The target is an S9 family peptidase from unclassified Alphaproteobacteria.

Target sequence: MLPVDVSLYATPDMESRVVIRTSKGDTVTSKDYSSPRGANGYYVVNAKWSPDSQFFIYSMASSGGHSPWSFPMMVYSRQKKRIAGLSDMIEGRPTLSPDFHFAGPHTLVADTWKEPGSLDNKVPVTVDLEDAFAKLPAAD

Starting binder sequence: HSKEKLEAIIEVPRGVGRIVVVNENGKLRLIAYYKGKILKIYIVDADKFPEALEEFIEEIKKLQ

A model of the two together, with the target as the first chain:
């Protein structure tokens, strides 16, 4: 039985790039999560469109294992044509699980920390994505 | 908006594989590429992306 070294999961070819494009091939937006040594980036572990295709959600794990209990979650808004981090919609709280679901067409549910630094204290957060994007500062 | 078809492309592993993610009547259509060629197409329930991804990664490992 060999011990599993966290660095074995952080090769340069693991880290993701996410592109939103039209079926005609035009890029709407993209985010590159790579890092120079493959150790400070992220890779996608879960993704889904909202039921009405107005939002695309994806969650990522750290390629270097630096925060194995934190799974950054990103949201693309069709209307706003931008990707934003869920943490910016929930006062900077990190998400603790790559799992998420929709409780309504635009209502996202994910787990966050109840208190900083404790994996035993995760609580669900519910976000109205349309409202959250309306409150974000303009990207341009 | 609803008439425009959008694709989300996830490069995983970067430089080797790509998954194009399309909403298809409440399901995910995942078009998985290896070195620029379609390796497999998954049509799964929306909550099954992680399982499809794991299968795709294992398929890539067999090809390397």

All structures here are computed, so every effect on binding is a prediction rather than a measurement.

What does P13->T do in a binder loop? It is predicted to improve binding, and the variant becomes the parent sequence for the next trial. Proline rests against target D13 and M14, whereas threonine only grazes M14 and E15. The contacts do not explain the gain, though a more flexible backbone may help.

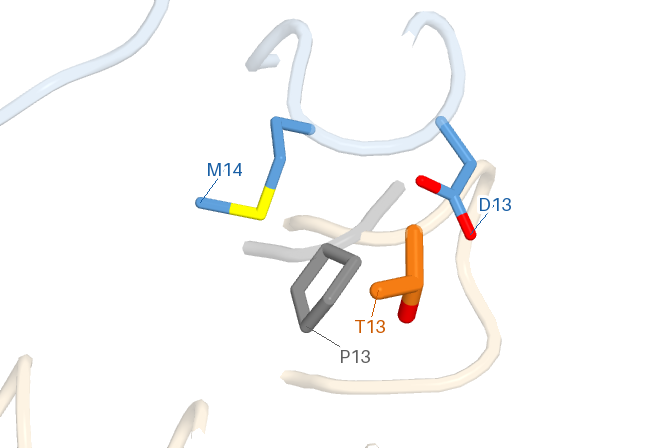
P13->T is shown near target D13 and M14, with the old side chain gray, the new one orange and target residues blue. These views use one predicted model apiece and draw its polar contacts as dashes; a bond that most other predictions lack is treated as absent in the text.

How does A8->V fare in the binder's first strand? It comes out far behind in the prediction, so alanine stays. Valine keeps alanine's contacts with target W49 and F56 and adds I20, but binder V21 and N23 lose hydrogen bonds to the target's W49–P51 stretch. The branched side chain may wedge the surfaces apart.

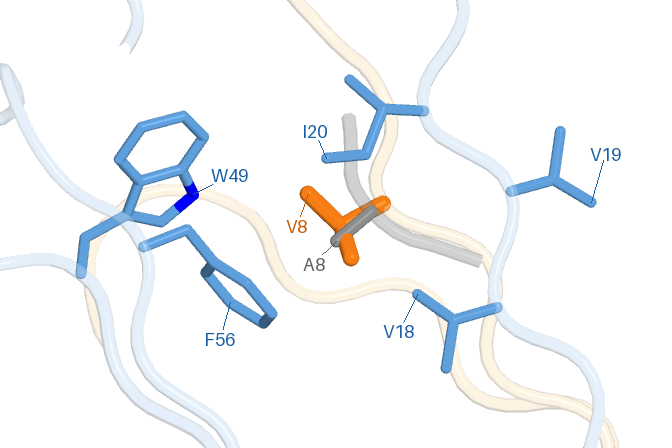
A8->V is shown with target V18, V19, I20, W49 and F56.

What follows from reversing a charge on that strand with E7->R? The substitution is predicted to impair binding sharply and is dropped. Backbone pairing with target R21 survives, but the salt bridge to it disappears. An arginine on the target probably needs an acidic partner here.

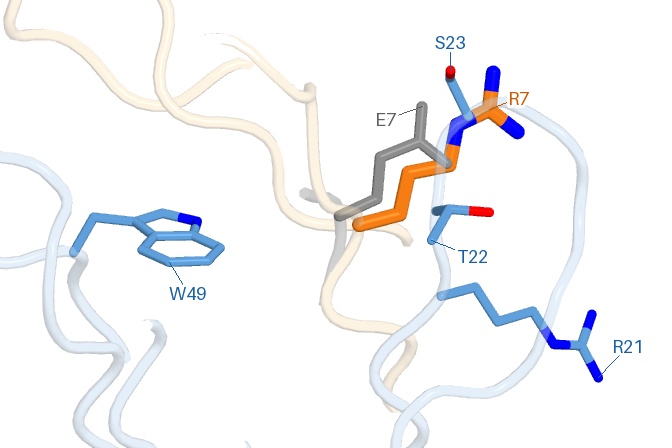
E7->R appears beside target R21, T22, S23 and W49.

What happens with P50->Y in the binder's helix? It falls far behind in the prediction and is set aside. Proline lies against target N46, while the tyrosine variant cannot be placed reliably on the target. The ring may be too bulky, but there are no dependable new contacts to check.

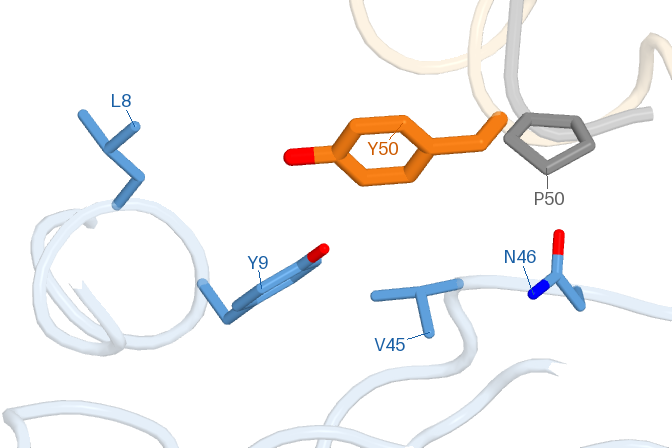
P50->Y is drawn with target L8, Y9, V45 and N46.

How do S2->T, V21->Q and L28->H work together? They are predicted to impair binding greatly, and none is kept. In the parent sequence, loop residue S2 brushes target R78. Second-strand V21 meets target F56 and hydrogen-bonds through its backbone to W49, and third-strand L28 leans on target K48. The variant has no reliable bound arrangement. Losing hydrophobic packing could be responsible, but this trial isolates no single substitution.

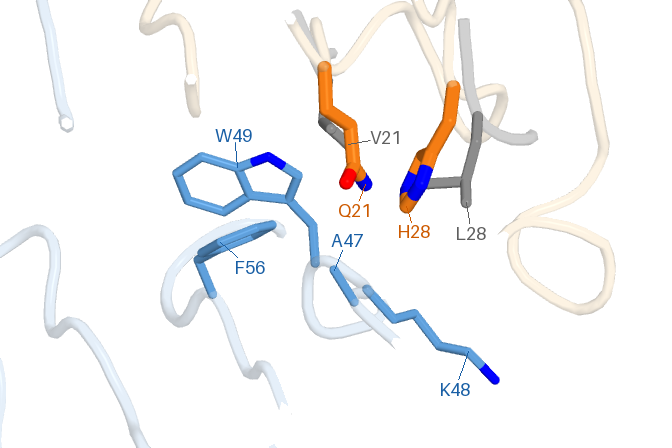
V21->Q and L28->H are shown with target A47, K48, W49 and F56.

What is the effect of E11->K in the binder's first strand? The prediction puts it far behind, and glutamate remains. E11 lies along target R17 and forms a salt bridge with it. Lysine preserves the backbone hydrogen bond but brings a positive charge near that arginine, probably turning attraction into repulsion.

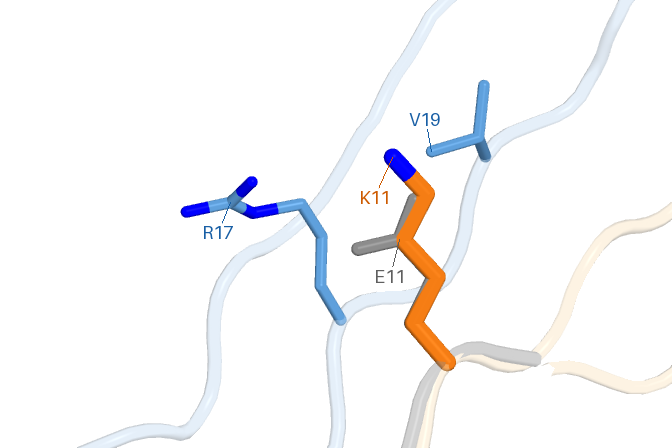
E11->K appears with target R17 and V19.

What about shortening a first-strand acid with E7->D? Binding is predicted to be strongly impaired, so the parent sequence stands. Aspartate keeps the backbone bond to target R21 but, like arginine earlier, makes no salt bridge. Together these trials suggest that the position needs both negative charge and glutamate's reach.

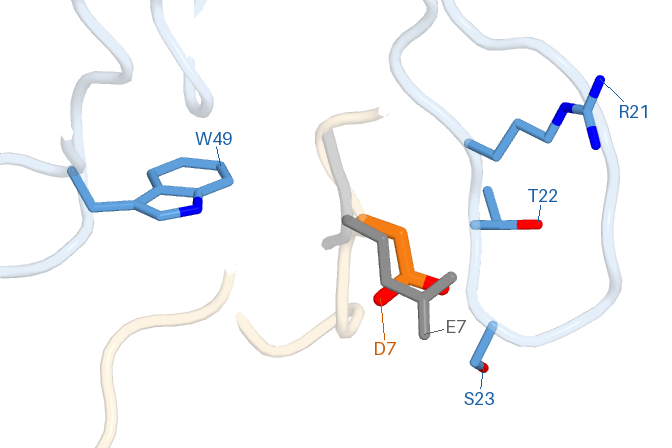
E7->D is drawn beside target R21, T22, S23 and W49.

How does P50->Q fare in the binder's helix? It comes out ahead in the prediction and joins the parent sequence. Proline's packing against target N46 gives way to light contact with P3, V4, V45, N46 and D99. Binder F49 loses target V44, but binder E54 now meets target L8, and binder K61 hydrogen-bonds to that leucine's backbone. Slimmer and more flexible than tyrosine, glutamine may let the helix settle differently.

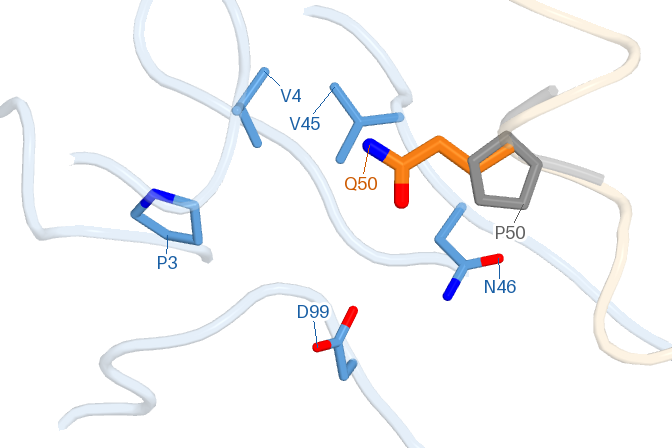
P50->Q is shown among target P3, V4, V45, N46 and D99.

What comes of combining L6->W, V22->L and K61->H? The set is predicted to impair binding severely and is discarded. On the first strand, tryptophan retains leucine's contacts with target T22, W49, Y76 and R78 and adds V28 and K81, but binder E4 loses its hold on target T22 and R78. Second-strand position 22 only skims target W49 either way. In the helix, histidine gives up lysine's hydrogen bond to target L8 and brushes D13. The cost cannot be assigned to one substitution.

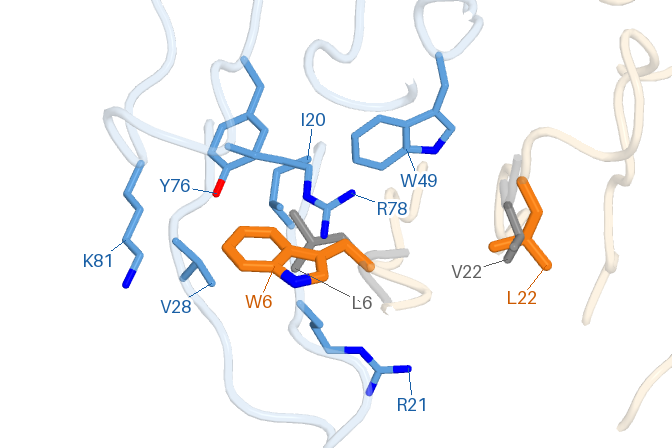
L6->W and V22->L appear with target residues including V28, W49, Y76, R78 and K81.

What does E24->V do in the binder's second strand? It lands far behind in the prediction and is not retained. Neither side chain makes lasting contact with the target, so direct contacts offer no explanation. Elsewhere, binder R14 and V21 lose backbone hydrogen bonds while binder E11 and T13 gain them, suggesting an indirect shift in fit.

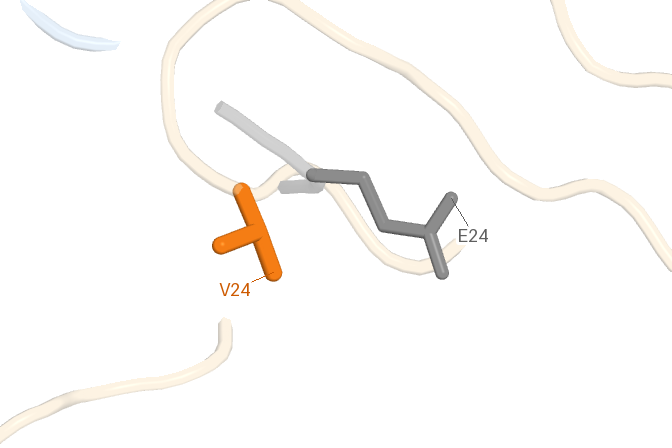
E24->V is shown with the old binder laid onto the new pose and no target residue close enough to draw.

How does the binder's loop respond to R14->Y? Tyrosine is predicted to impair binding heavily, so arginine stays. In the parent sequence, R14 forms a backbone hydrogen bond and a salt bridge with target D13. Tyrosine instead rests on target M14, and binder V21 loses its contacts with target W49 and F56. The new packing apparently fails to repay those losses.

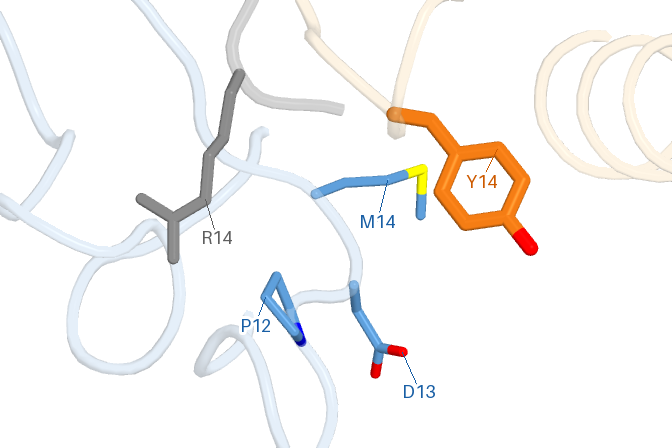
R14->Y is drawn with target P12, D13 and M14, the old binder laid onto the new pose.

What happens with V12->T at the end of the binder's first strand? It comes out far behind in the prediction, and valine is kept. V12 lightly touches the target's D13–S16 stretch, while the threonine variant has no trustworthy placement. Such light contacts do not explain the drop, though a hydroxyl in place of a methyl might disturb the binder's own packing.

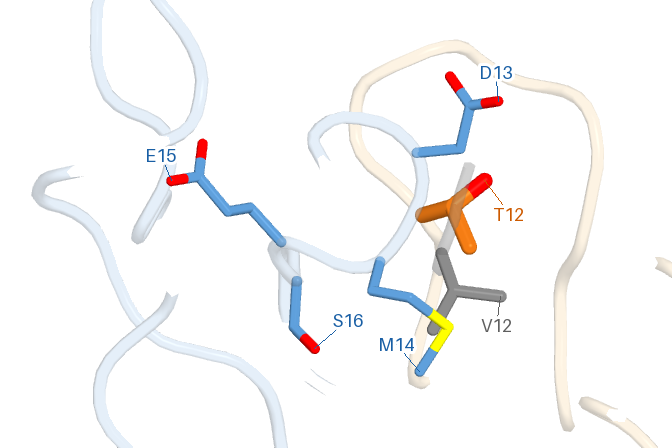
V12->T appears beside target D13, M14, E15 and S16.

What do A8->E, I10->L and R14->K do jointly? They are predicted to impair binding greatly, leaving the parent sequence unchanged. Beforehand, first-strand A8 sits against target W49 and F56, nearby I10 meets target V44, and loop residue R14 pairs with target D13. Afterward, no convincing complex emerges. A larger, charged residue at position 8 is a plausible cause, given the valine result, but the other substitutions may contribute.

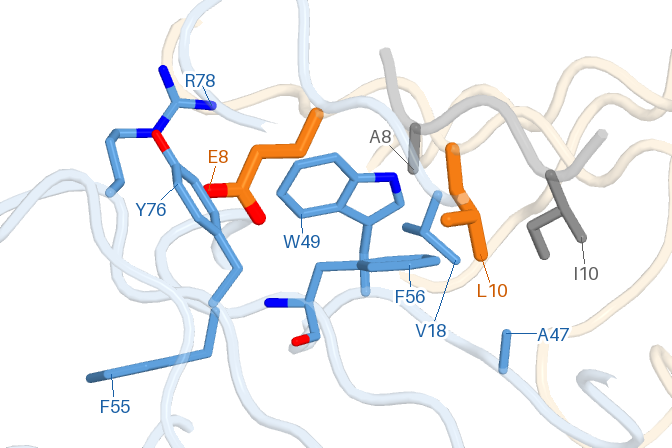
A8->E and I10->L are shown near target V18, A47, W49 and F56, with the variant laid onto the earlier design's pose.

How does N23->L fare in the binder's second strand? The prediction places it far behind, and it is dropped. Asparagine touches target W49 and hydrogen-bonds to S53 and the backbone of S50 and P51. Leucine's side chain cannot form such bonds and lies against target A47 and F56 instead, suggesting that a polar group matters here.

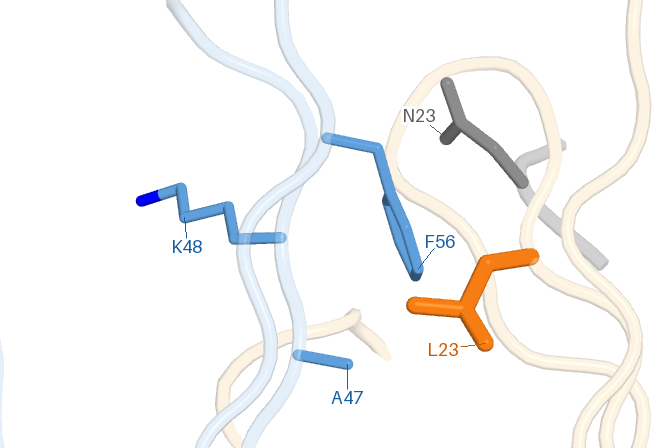
N23->L is drawn with target A47, K48 and F56, the old binder laid onto the new pose.

And what does N23->W do at the same site? It is predicted to impair binding sharply too, so asparagine remains. Tryptophan contacts target A47, W49 and F56 without replacing asparagine's hydrogen bonds, and binder V21 loses its backbone bond to target W49. Both replacements point toward a preference for a small polar side chain.

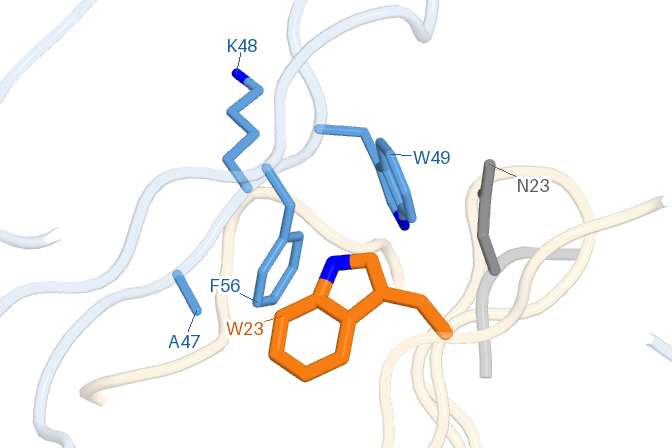
N23->W appears with target A47, K48, W49 and F56, the old binder laid onto the new pose.

What results from I9->S, V22->E and E58->L together? The combination comes out ahead in the prediction, and all three are carried forward. On the first strand, serine gives up isoleucine's packing against target R21, keeps the backbone pairing with V19 and adds a hydrogen bond to that backbone. Second-strand position 22 still only skims target W49. In the helix, leucine settles against target L8, a hydrophobic partner that glutamate merely grazes.

Elsewhere, binder L6 gains target I20, and binder I10 gains target V18 and F56. Hydrogen bonds are lost from binder R14 to target D13 and from binder N23 to target P51 and S53. Better hydrophobic packing may outweigh these losses, but no substitution can be credited alone.

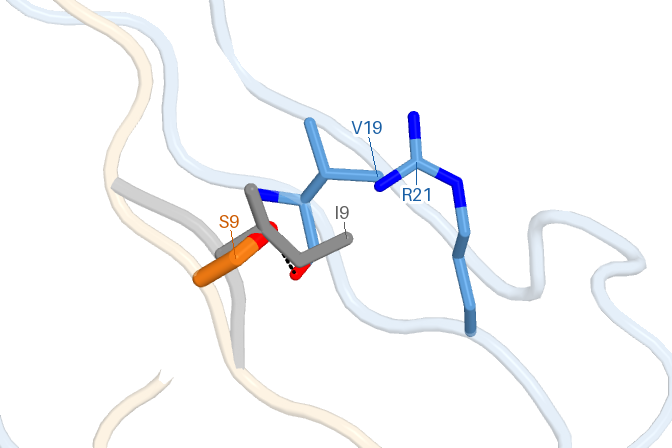
I9->S is shown beside target V19 and R21.

The best design overall carries I9->S, P13->T, V22->E, P50->Q and E58->L. It comes out far ahead of the start in the prediction, with a confidently modeled interface.

Final binder sequence: HSKEKLEASIEVTRGVGRIVVENENGKLRLIAYYKGKILKIYIVDADKFQEALEEFILEIKKLQ

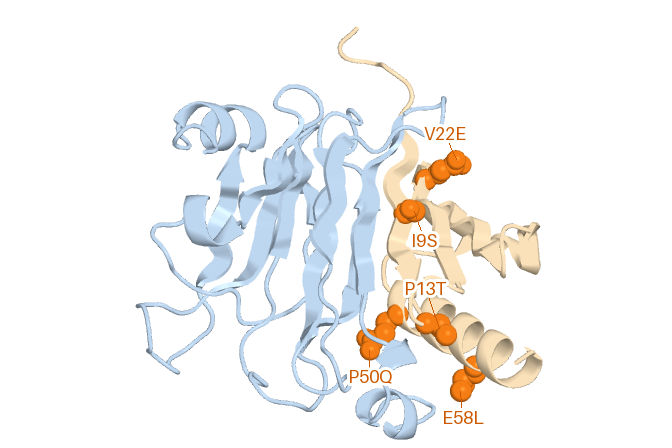
The whole final complex is shown with the target pale blue, the binder pale orange and side chains that differ from the start as orange spheres.

The predictions favor a binder strand whose positions 7, 9 and 11 pair with the backbone of target R21, V19 and R17. Glutamates at 7 and 11 complement the target's arginines. Between and beside these, binder L6, a small A8 and I10 cover a hydrophobic surface that includes target V18, I20, W49, F56 and Y76. On the neighboring strands, the favored design retains hydrophobic V21 and L28, with a small polar N23 that ends up hydrogen-bonded to the backbone of target W49.

Along the binder's helix, the favored arrangement has aromatic F49 against target V44–A47, polar Q50 and E54 hydrogen-bonded to target Y9, hydrophobic L58 on target L8, and positive K61 paired with target D13. Of these, only position 50 is tested alone. The predictions also prefer threonine to proline at binder position 13.

They disfavor positive charge at binder positions 7 and 11, a shorter acid at 7, extra bulk at 8, large hydrophobic residues at 23, and tyrosine at 14 or 50. They also favor keeping binder V12 and E24, despite their having little or no contact with the target.